The starting design was a 68-residue minibinder that laid two helices against a chorismate mutase family protein from Actinomycetota.

Target sequence: MTEEHKATGLEELRAQLDEIDERMLRLVRERIQMIVRIAEHKREHGIPMMQPQRVESKHERAATFAAANGLDPSYLRRLYDLIIEESCRVEDEVIGARGDHHGDASRRDSGARA

Starting binder: HETANAKYRRDMYRVMRDTFRRKQRIVSAGDPYSPEARRKLDEEYERNRRDVRQAWRDYERDYAAEQQ

This is the structural model for those sequences.
Amino acid sequence: MTEEHKATGLEELRAQLDEIDERMLRLVRERIQMIVRIAEHKREHGIPMMQPQRVESKHERAATFAAANGLDPSYLRRLYDLIIEESCRVEDEVIGARGDHHGDASRRDSGARA
Amino acid sequence: HETANAKYRRDMYRVMRDTFRRKQRIVSAGDPYSPEARRKLDEEYERNRRDVRQAWRDYERDYAAEQQ
């Protein structure tokens, strides 16, 4: 049996790709939203932004995933270079917005948040 | 005066941006899939690891100085 339908051919493949691309875009948005929440937590508690172990972990996980799935490890590392760069930019923006920087003392919750 | 935290954020963003720019030059210079390009990209990856660790060591030194 051969499915030589034109609608099953190129048009269906393109529709499947578009759906995958939409899922990718939503995941990118979700990832950035999580980075913002993490940065807000770091700002509140005086935690420094992304540390070396986190950066190394992301690159190694990308390369390991690529090797296991027949993808180019160099390509996925380069993808994560861009992802990490944007994460740093977002974290710098959120942490640098100067929420409340009273050293490492606990926030004062008994009054209005300044 | 720049805090250790603020300097670390600036240093990290610079390190990541510089790595990206250098890798772009490598992939734009020829065949990005060649063994030579892959070797150069691997070298940039290792340089990035060293630069990130250096930025962290600078942060630890600067933070310790702030505690005096």
């Amino acid at each position: 049996m051969t499915e030589e339908h034109k609608a099953t051919g190129l048009e269906e493949l393109r529709a499947q790709l578009d759906e995958i691309d939409e899922r990718m875009l939503r995941l990118v948005r979700e990832r950035i939203q999580m980075i913002v929440r993490i940065a807000e937590h770091k700002r509140e508690h005086g935690i420094p932004m992304m540390q070396p172990q986190r950066v190394e972990s992301k690159h190694e996980r990308a390369a390991t995933f690529a090797a296991a799935n027949g993808l180019d490890p160099s390509y996925l590392r380069r993808l994560y270079d861009l992802i990490i760069e944007e994460s740093c930019r977002v974290e710098d923006e959120v942490i640098g917005a100067r929420g409340d920087h009273h050293g490492d003392a606990s926030r004062r919750d008994s009054g209005a948040r300044a | 005066h720049e805090t250790a935290n603020a300097k670390y954020r600036r240093d990290m963003y610079r390190v990541m941006r510089d790595t990206f720019r250098r890798k772009q030059r490598i992939v734009s210079a020829g065949d990005p899939y060649s063994p030579e390009a892959r070797r150069k990209l691997d070298e940039e990856y290792e340089r990035n690891r060293r630069d990130v660790r250096q930025a962290w060591r600078d942060y630890e030194r600067d933070y310790a100085a702030e505690q005096q």

Every structure and every verdict on binding here came from prediction, not measurement.

The binder's first helix ran from Y8, on the target's P48–M50 loop, past M16 and F20, on a target helix, to V27 beside target R78. Its second helix came back alongside, pairing charges with target D72, R77 and E56 and bringing W56 and Y59 to the same loop. Each mutant was compared with its parent, the best design so far.

## Mutant 1: L41Q+R53S

On the binder's second helix, L41 grazed target S74 and R78, and R53 formed a salt bridge with target E56. With L41Q+R53S, predicted binding held steady, and the parent stayed. Binder Q41 and S53 only brushed the target, but Y45 gained a hydrogen bond to target E56, perhaps offsetting the lost bridge.

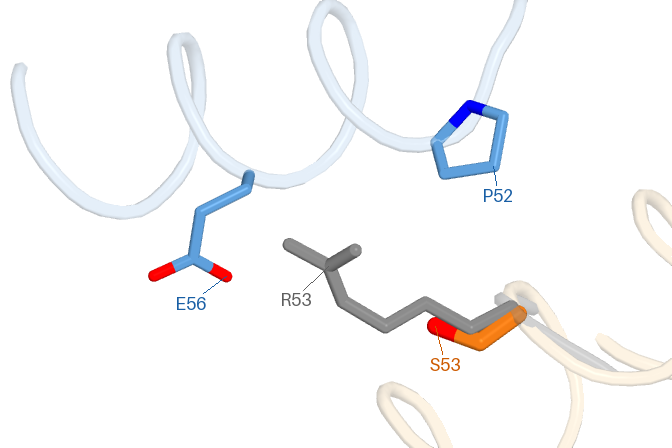
R53S near target P52 and E56, with the old side chain gray, the new one orange and target residues blue. In every panel, a dashed line is a polar contact in that particular model; a bond that most other predictions lack is treated as absent in the text.

## Mutant 2: R17G+K23D

On the binder's first helix, R17 skimmed target E85, and K23 paired with target D81. Modelled with the target, R17G+K23D seemed a far weaker binder. It had no reliable placement. Glycine may have loosened the helix, or this acidic surface may have disfavored losing both positive charges.

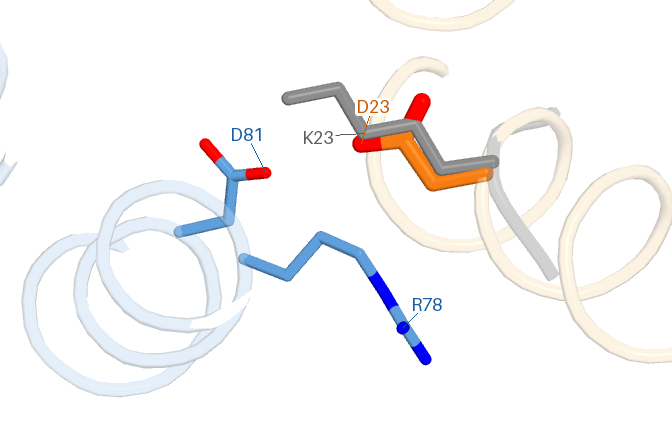
K23D laid onto the parent's pose, near target R78 and D81.

## Mutant 3: M16F+V52L

Binder M16 lay against target V55, I84, E85 and C88, and binder V52 against target P52. Following M16F+V52L, predicted binding was essentially unaltered. In a shifted pose, F16 kept target I84 and C88 while L52 added target V55, so gains and losses plausibly cancelled.

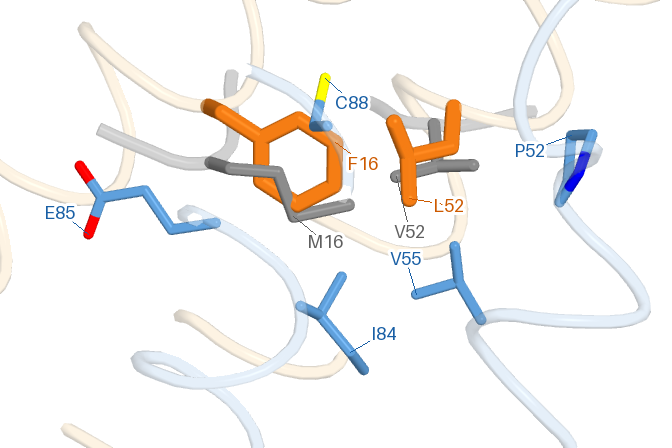
M16F+V52L among target P52, V55, I84, E85 and C88.

## Mutant 4: V27L+R49F

Binder V27 touched target R78, and binder R49 bridged to target E56. With V27L+R49F, computed binding stayed level with the parent. The leucine still met R78, and the phenylalanine covered target E56 and H59, suggesting that packing could stand in for this salt bridge.

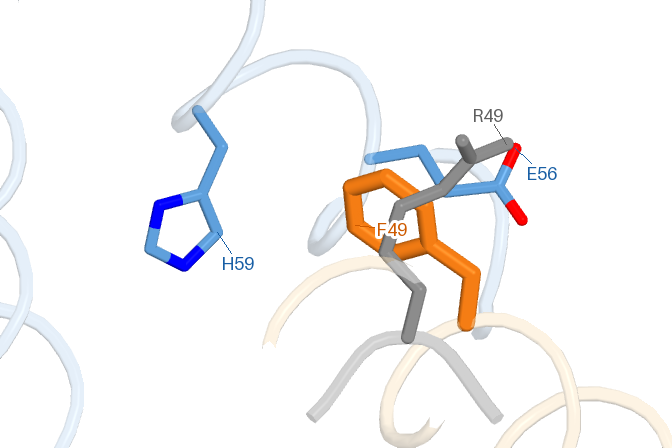
R49F beside target E56 and H59.

## Mutant 5: Y8R+Y33K

Binder Y8 rested on target P48 and M49 and hydrogen-bonded to the M50 backbone, while Y33, in the binder's loop, grazed target D72. The modelled Y8R+Y33K mutant appeared much weaker. No dependable pose emerged. Losing the well-seated Y8 ring was the likelier cause, though neither change was tested alone.

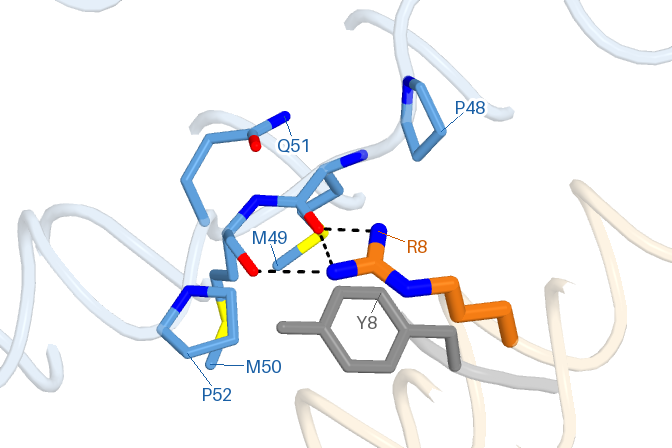
Y8R beside target residues P48 through P52.

## Mutant 6: R9I

Binder R9 lay along target M49 and I95 and formed a salt bridge with D92. After R9I, predicted binding was about the same. Isoleucine contacted target M49, E91 and D92, so nonpolar packing apparently made up for the charge.

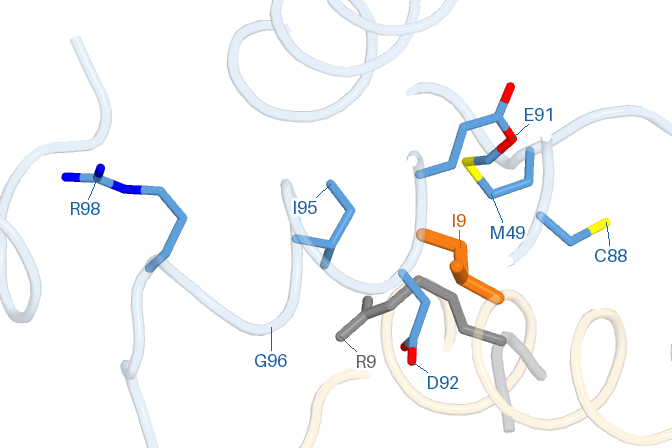
R9I among target M49, E91, D92 and I95.

## Mutant 7: K23H+Y45W

Binder K23 paired with target D81, and binder Y45 leaned on target H59 and R77. With K23H+Y45W, predicted binding deteriorated. The complex was too uncertain for its contacts to explain why, though either new ring might have fitted poorly.

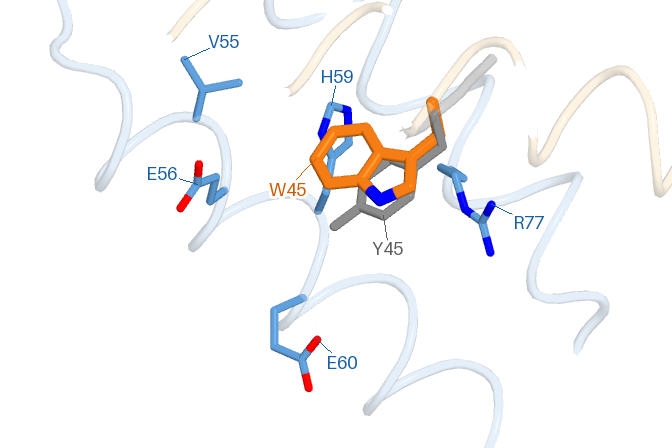
Y45W near target E56, H59 and R77.

## Mutant 8: R53Y

Binder R53 met the target through its salt bridge to E56. The R53Y mutant, modelled in the complex, seemed a stronger binder and became the parent. Tyrosine hydrogen-bonded to E56 and settled against target P52, probably helping because aromatic rings pack well on proline. Binder N5 also gained a hydrogen bond to the target's G46 backbone.

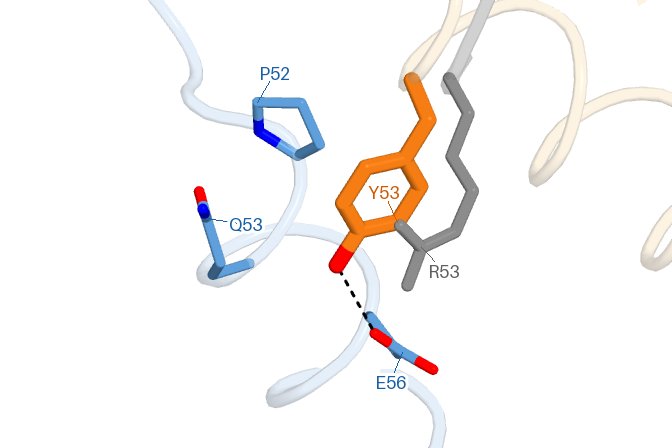
R53Y beside target P52, Q53 and E56.

## Mutant 9: N5D+Y45K

In the new parent, N5 held that bond to target G46, and Y45 touched target H59. Following N5D+Y45K, predicted binding was sharply reduced. No pose was trustworthy. Removing the tyrosine's broad ring may have cost packing, but the aspartate could also have contributed.

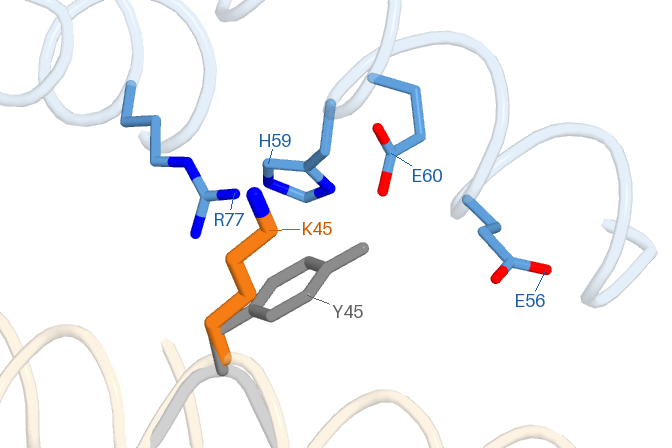
Y45K laid onto the parent's pose, near target E56, H59, E60 and R77.

## Mutant 10: R9Q+F20Y

Binder R9 bridged to target D92, and binder F20 covered target D81, L82 and E85. With R9Q+F20Y, computed binding fell far below the parent's. The pose moved, and although Q9 hydrogen-bonded to target D92, Y20 made no lasting contact. Since R9 had been replaceable earlier, the added hydroxyl at position 20 was the stronger suspect.

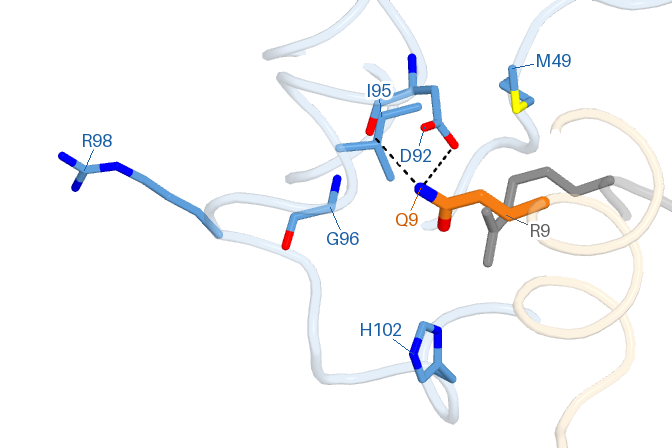
R9Q near target M49, D92 and I95.

## Mutant 11: F20M+V27L

Binder F20 sat on that same patch, with V27 farther along at target R78. In the model, F20M+V27L looked like a weaker binder. The binder shifted, M20 kept only target E85, and L27 lost steady contact. Flexible methionine may have seated the helix less well, though its effect was not isolated.

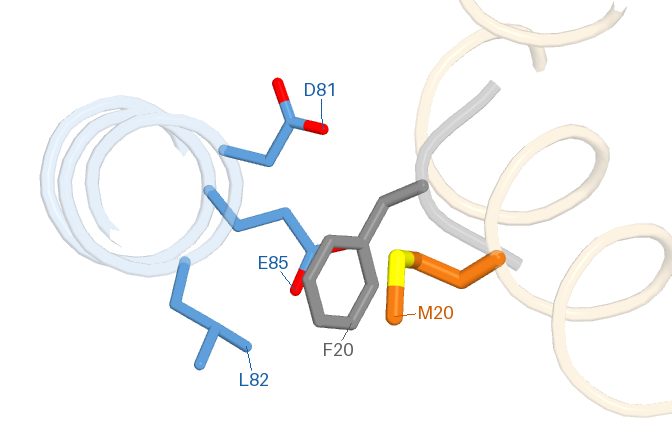
F20M beside target D81, L82 and E85.

## Mutant 12: M16F

In this parent, M16 touched target C88. Following M16F, predicted binding was reduced. The ring added target I84 and E85, but the pose moved, separating binder N5 from target G46 and binder Y13 from target C88 and D92. Accommodating the bulk seemingly cost more than it returned.

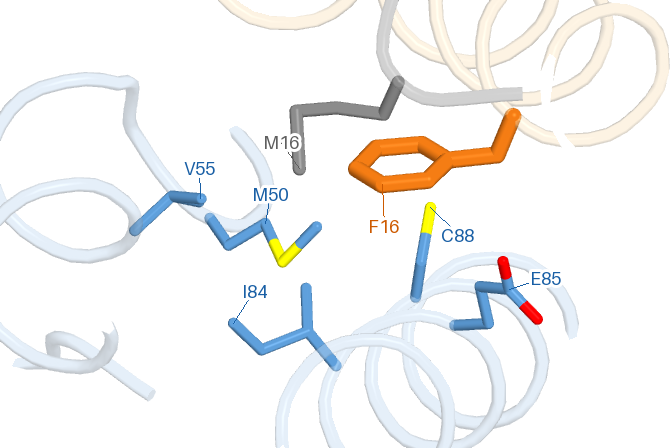
M16F among target I84, E85 and C88.

## Mutant 13: K23Q

Binder K23 still formed its salt bridge with target D81. With K23Q, expected binding declined. Glutamine hydrogen-bonded to D81 and touched target R78, while binder N5 and M12 lost contacts with the target loop. A neutral side chain may have gained too little between these charged neighbors.

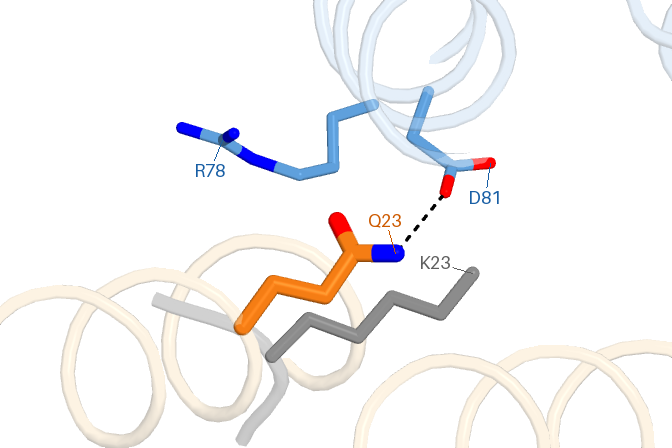
K23Q beside target R78 and D81.

## Mutant 14: Y53W+W56H

Binder Y53 engaged target P52 and E56, and binder W56 spanned target P48, Q51 and P52. The modelled Y53W+W56H mutant seemed far weaker. W53 preserved the tyrosine's contacts and added target Q53, whereas H56 retained only target P52, pointing to the smaller ring at 56 as the probable problem.

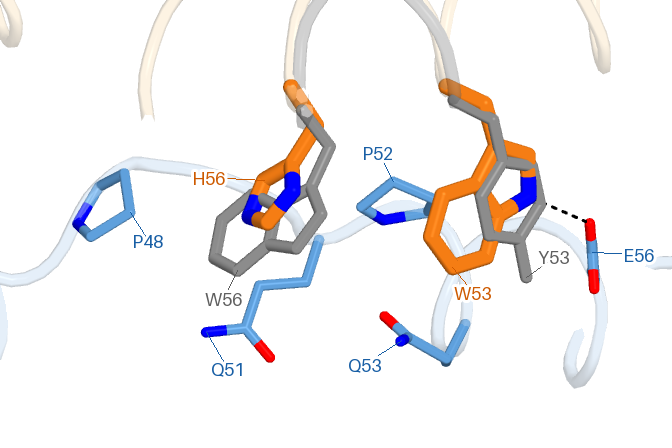
Y53W+W56H with target P48, Q51, P52, Q53 and E56.

## Mutant 15: M16F+K23E

Binder M16 rested on target C88, and binder K23 paired with target D81. Following M16F+K23E, predicted binding was enhanced, and both changes joined R53Y in the parent. In a shifted pose, F16 reached target V55, D81, I84 and E85, and E23 lay against target R78 and the like-charged D81. Because M16F alone had hurt, the gain apparently needed K23E. Attraction to R78 may have helped seat the ring, but the contacts did not explain why the nearby acid was tolerated.

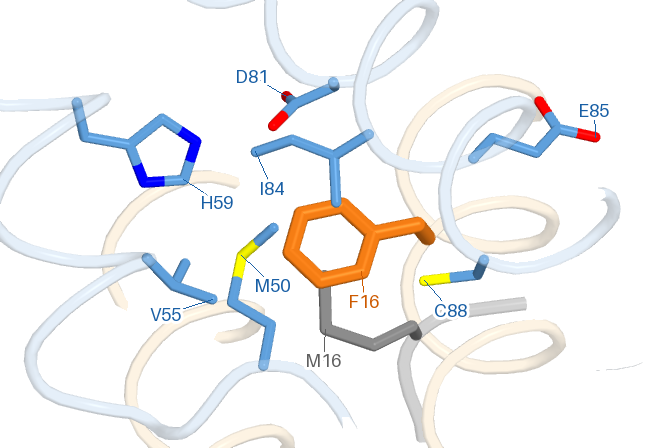
M16F among target V55, D81, I84 and E85.

## Mutant 16: F20V+V52L

Binder F20 now touched only target L82, while binder V52 met target P52 and V55. With F20V+V52L, predicted binding improved, and both changes were carried forward. V20 contacted target D81, L82 and E85, and L52 kept the same partners. Compact valine may have suited the shifted helix, or leucine may have filled its space better.

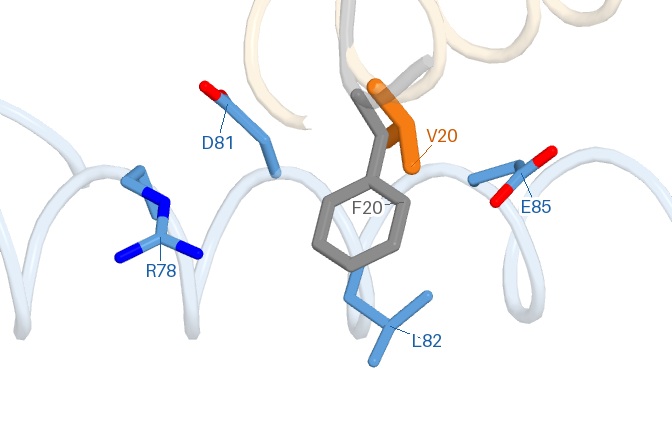
F20V near target R78, D81, L82 and E85.

## Mutant 17: L41A+D42Y

Binder L41 leaned on target R78, and binder D42 formed a salt bridge with target R77. Modelled with the target, L41A+D42Y appeared much weaker. It could not be placed with confidence, possibly because this end of the second helix lost packing and charge pairing together.

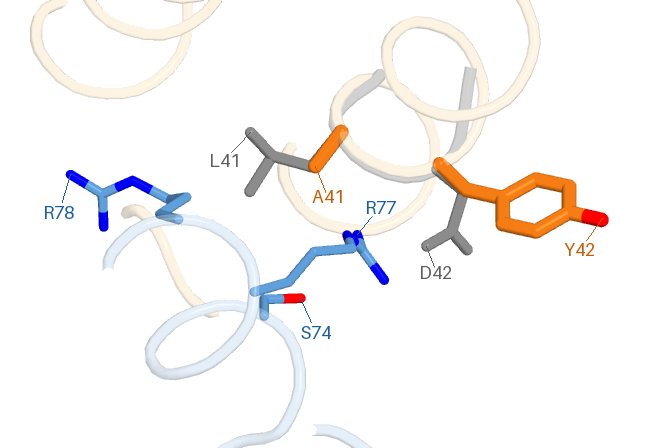
L41A+D42Y laid onto the parent's pose, near target S74, R77 and R78.

## Mutant 18: W56F+Y59I

Binder W56 covered target P48, Q51 and P52, and binder Y59 also rested on P48. Following W56F+Y59I, predicted binding was greatly reduced. F56 kept only target P52, I59 found no stable partner, and binder Y8 lost target P48 too. The large rings had probably held this loop jointly.

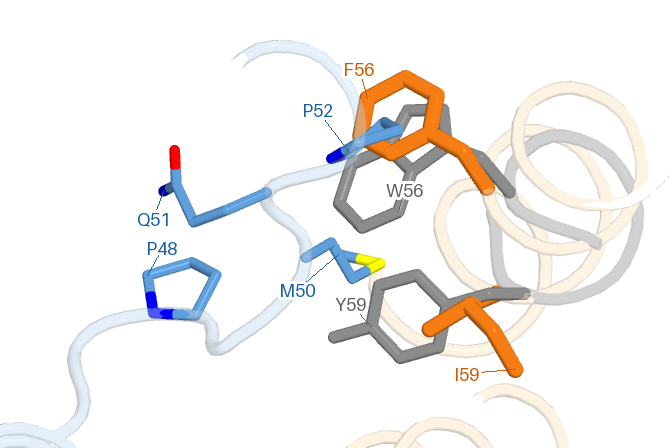
W56F+Y59I beside target P48, M50, Q51 and P52.

## The final design

The best design was mutant 16, carrying M16F+F20V+K23E+V52L+R53Y. It had a confidently modelled interface and was predicted to bind far better than the start.

Final binder: HETANAKYRRDMYRVFRDTVRREQRIVSAGDPYSPEARRKLDEEYERNRRDLYQAWRDYERDYAAEQQ

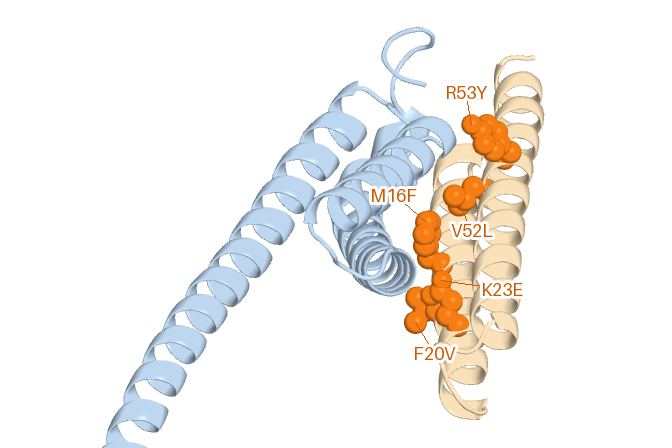
The final complex, with the target pale blue, the binder pale orange and side chains that differ from the start as orange spheres.

The predictions favored large aromatics around the target's P48–P52 stretch: binder Y8, W56 and Y59, plus Y53, which combined proline packing with a hydrogen bond and was the only change to help on its own. Against the target's R78–E85 stretch, they favored binder F16 together with E23, and then a compact V20 together with L52. The best design also kept binder L41, D42 and Y45, offering a nonpolar side chain to target R78, an acid to R77 and a ring to H59.

The salt bridges from binder R9, R49 and R53 looked replaceable by side chains that packed well. The predictions disfavored F16 alone and glutamine at 23. They also disfavored mutants that shrank W56, replaced Y8 or Y45, removed L41 and D42, or put tyrosine or methionine at 20, although those warnings all came from paired changes.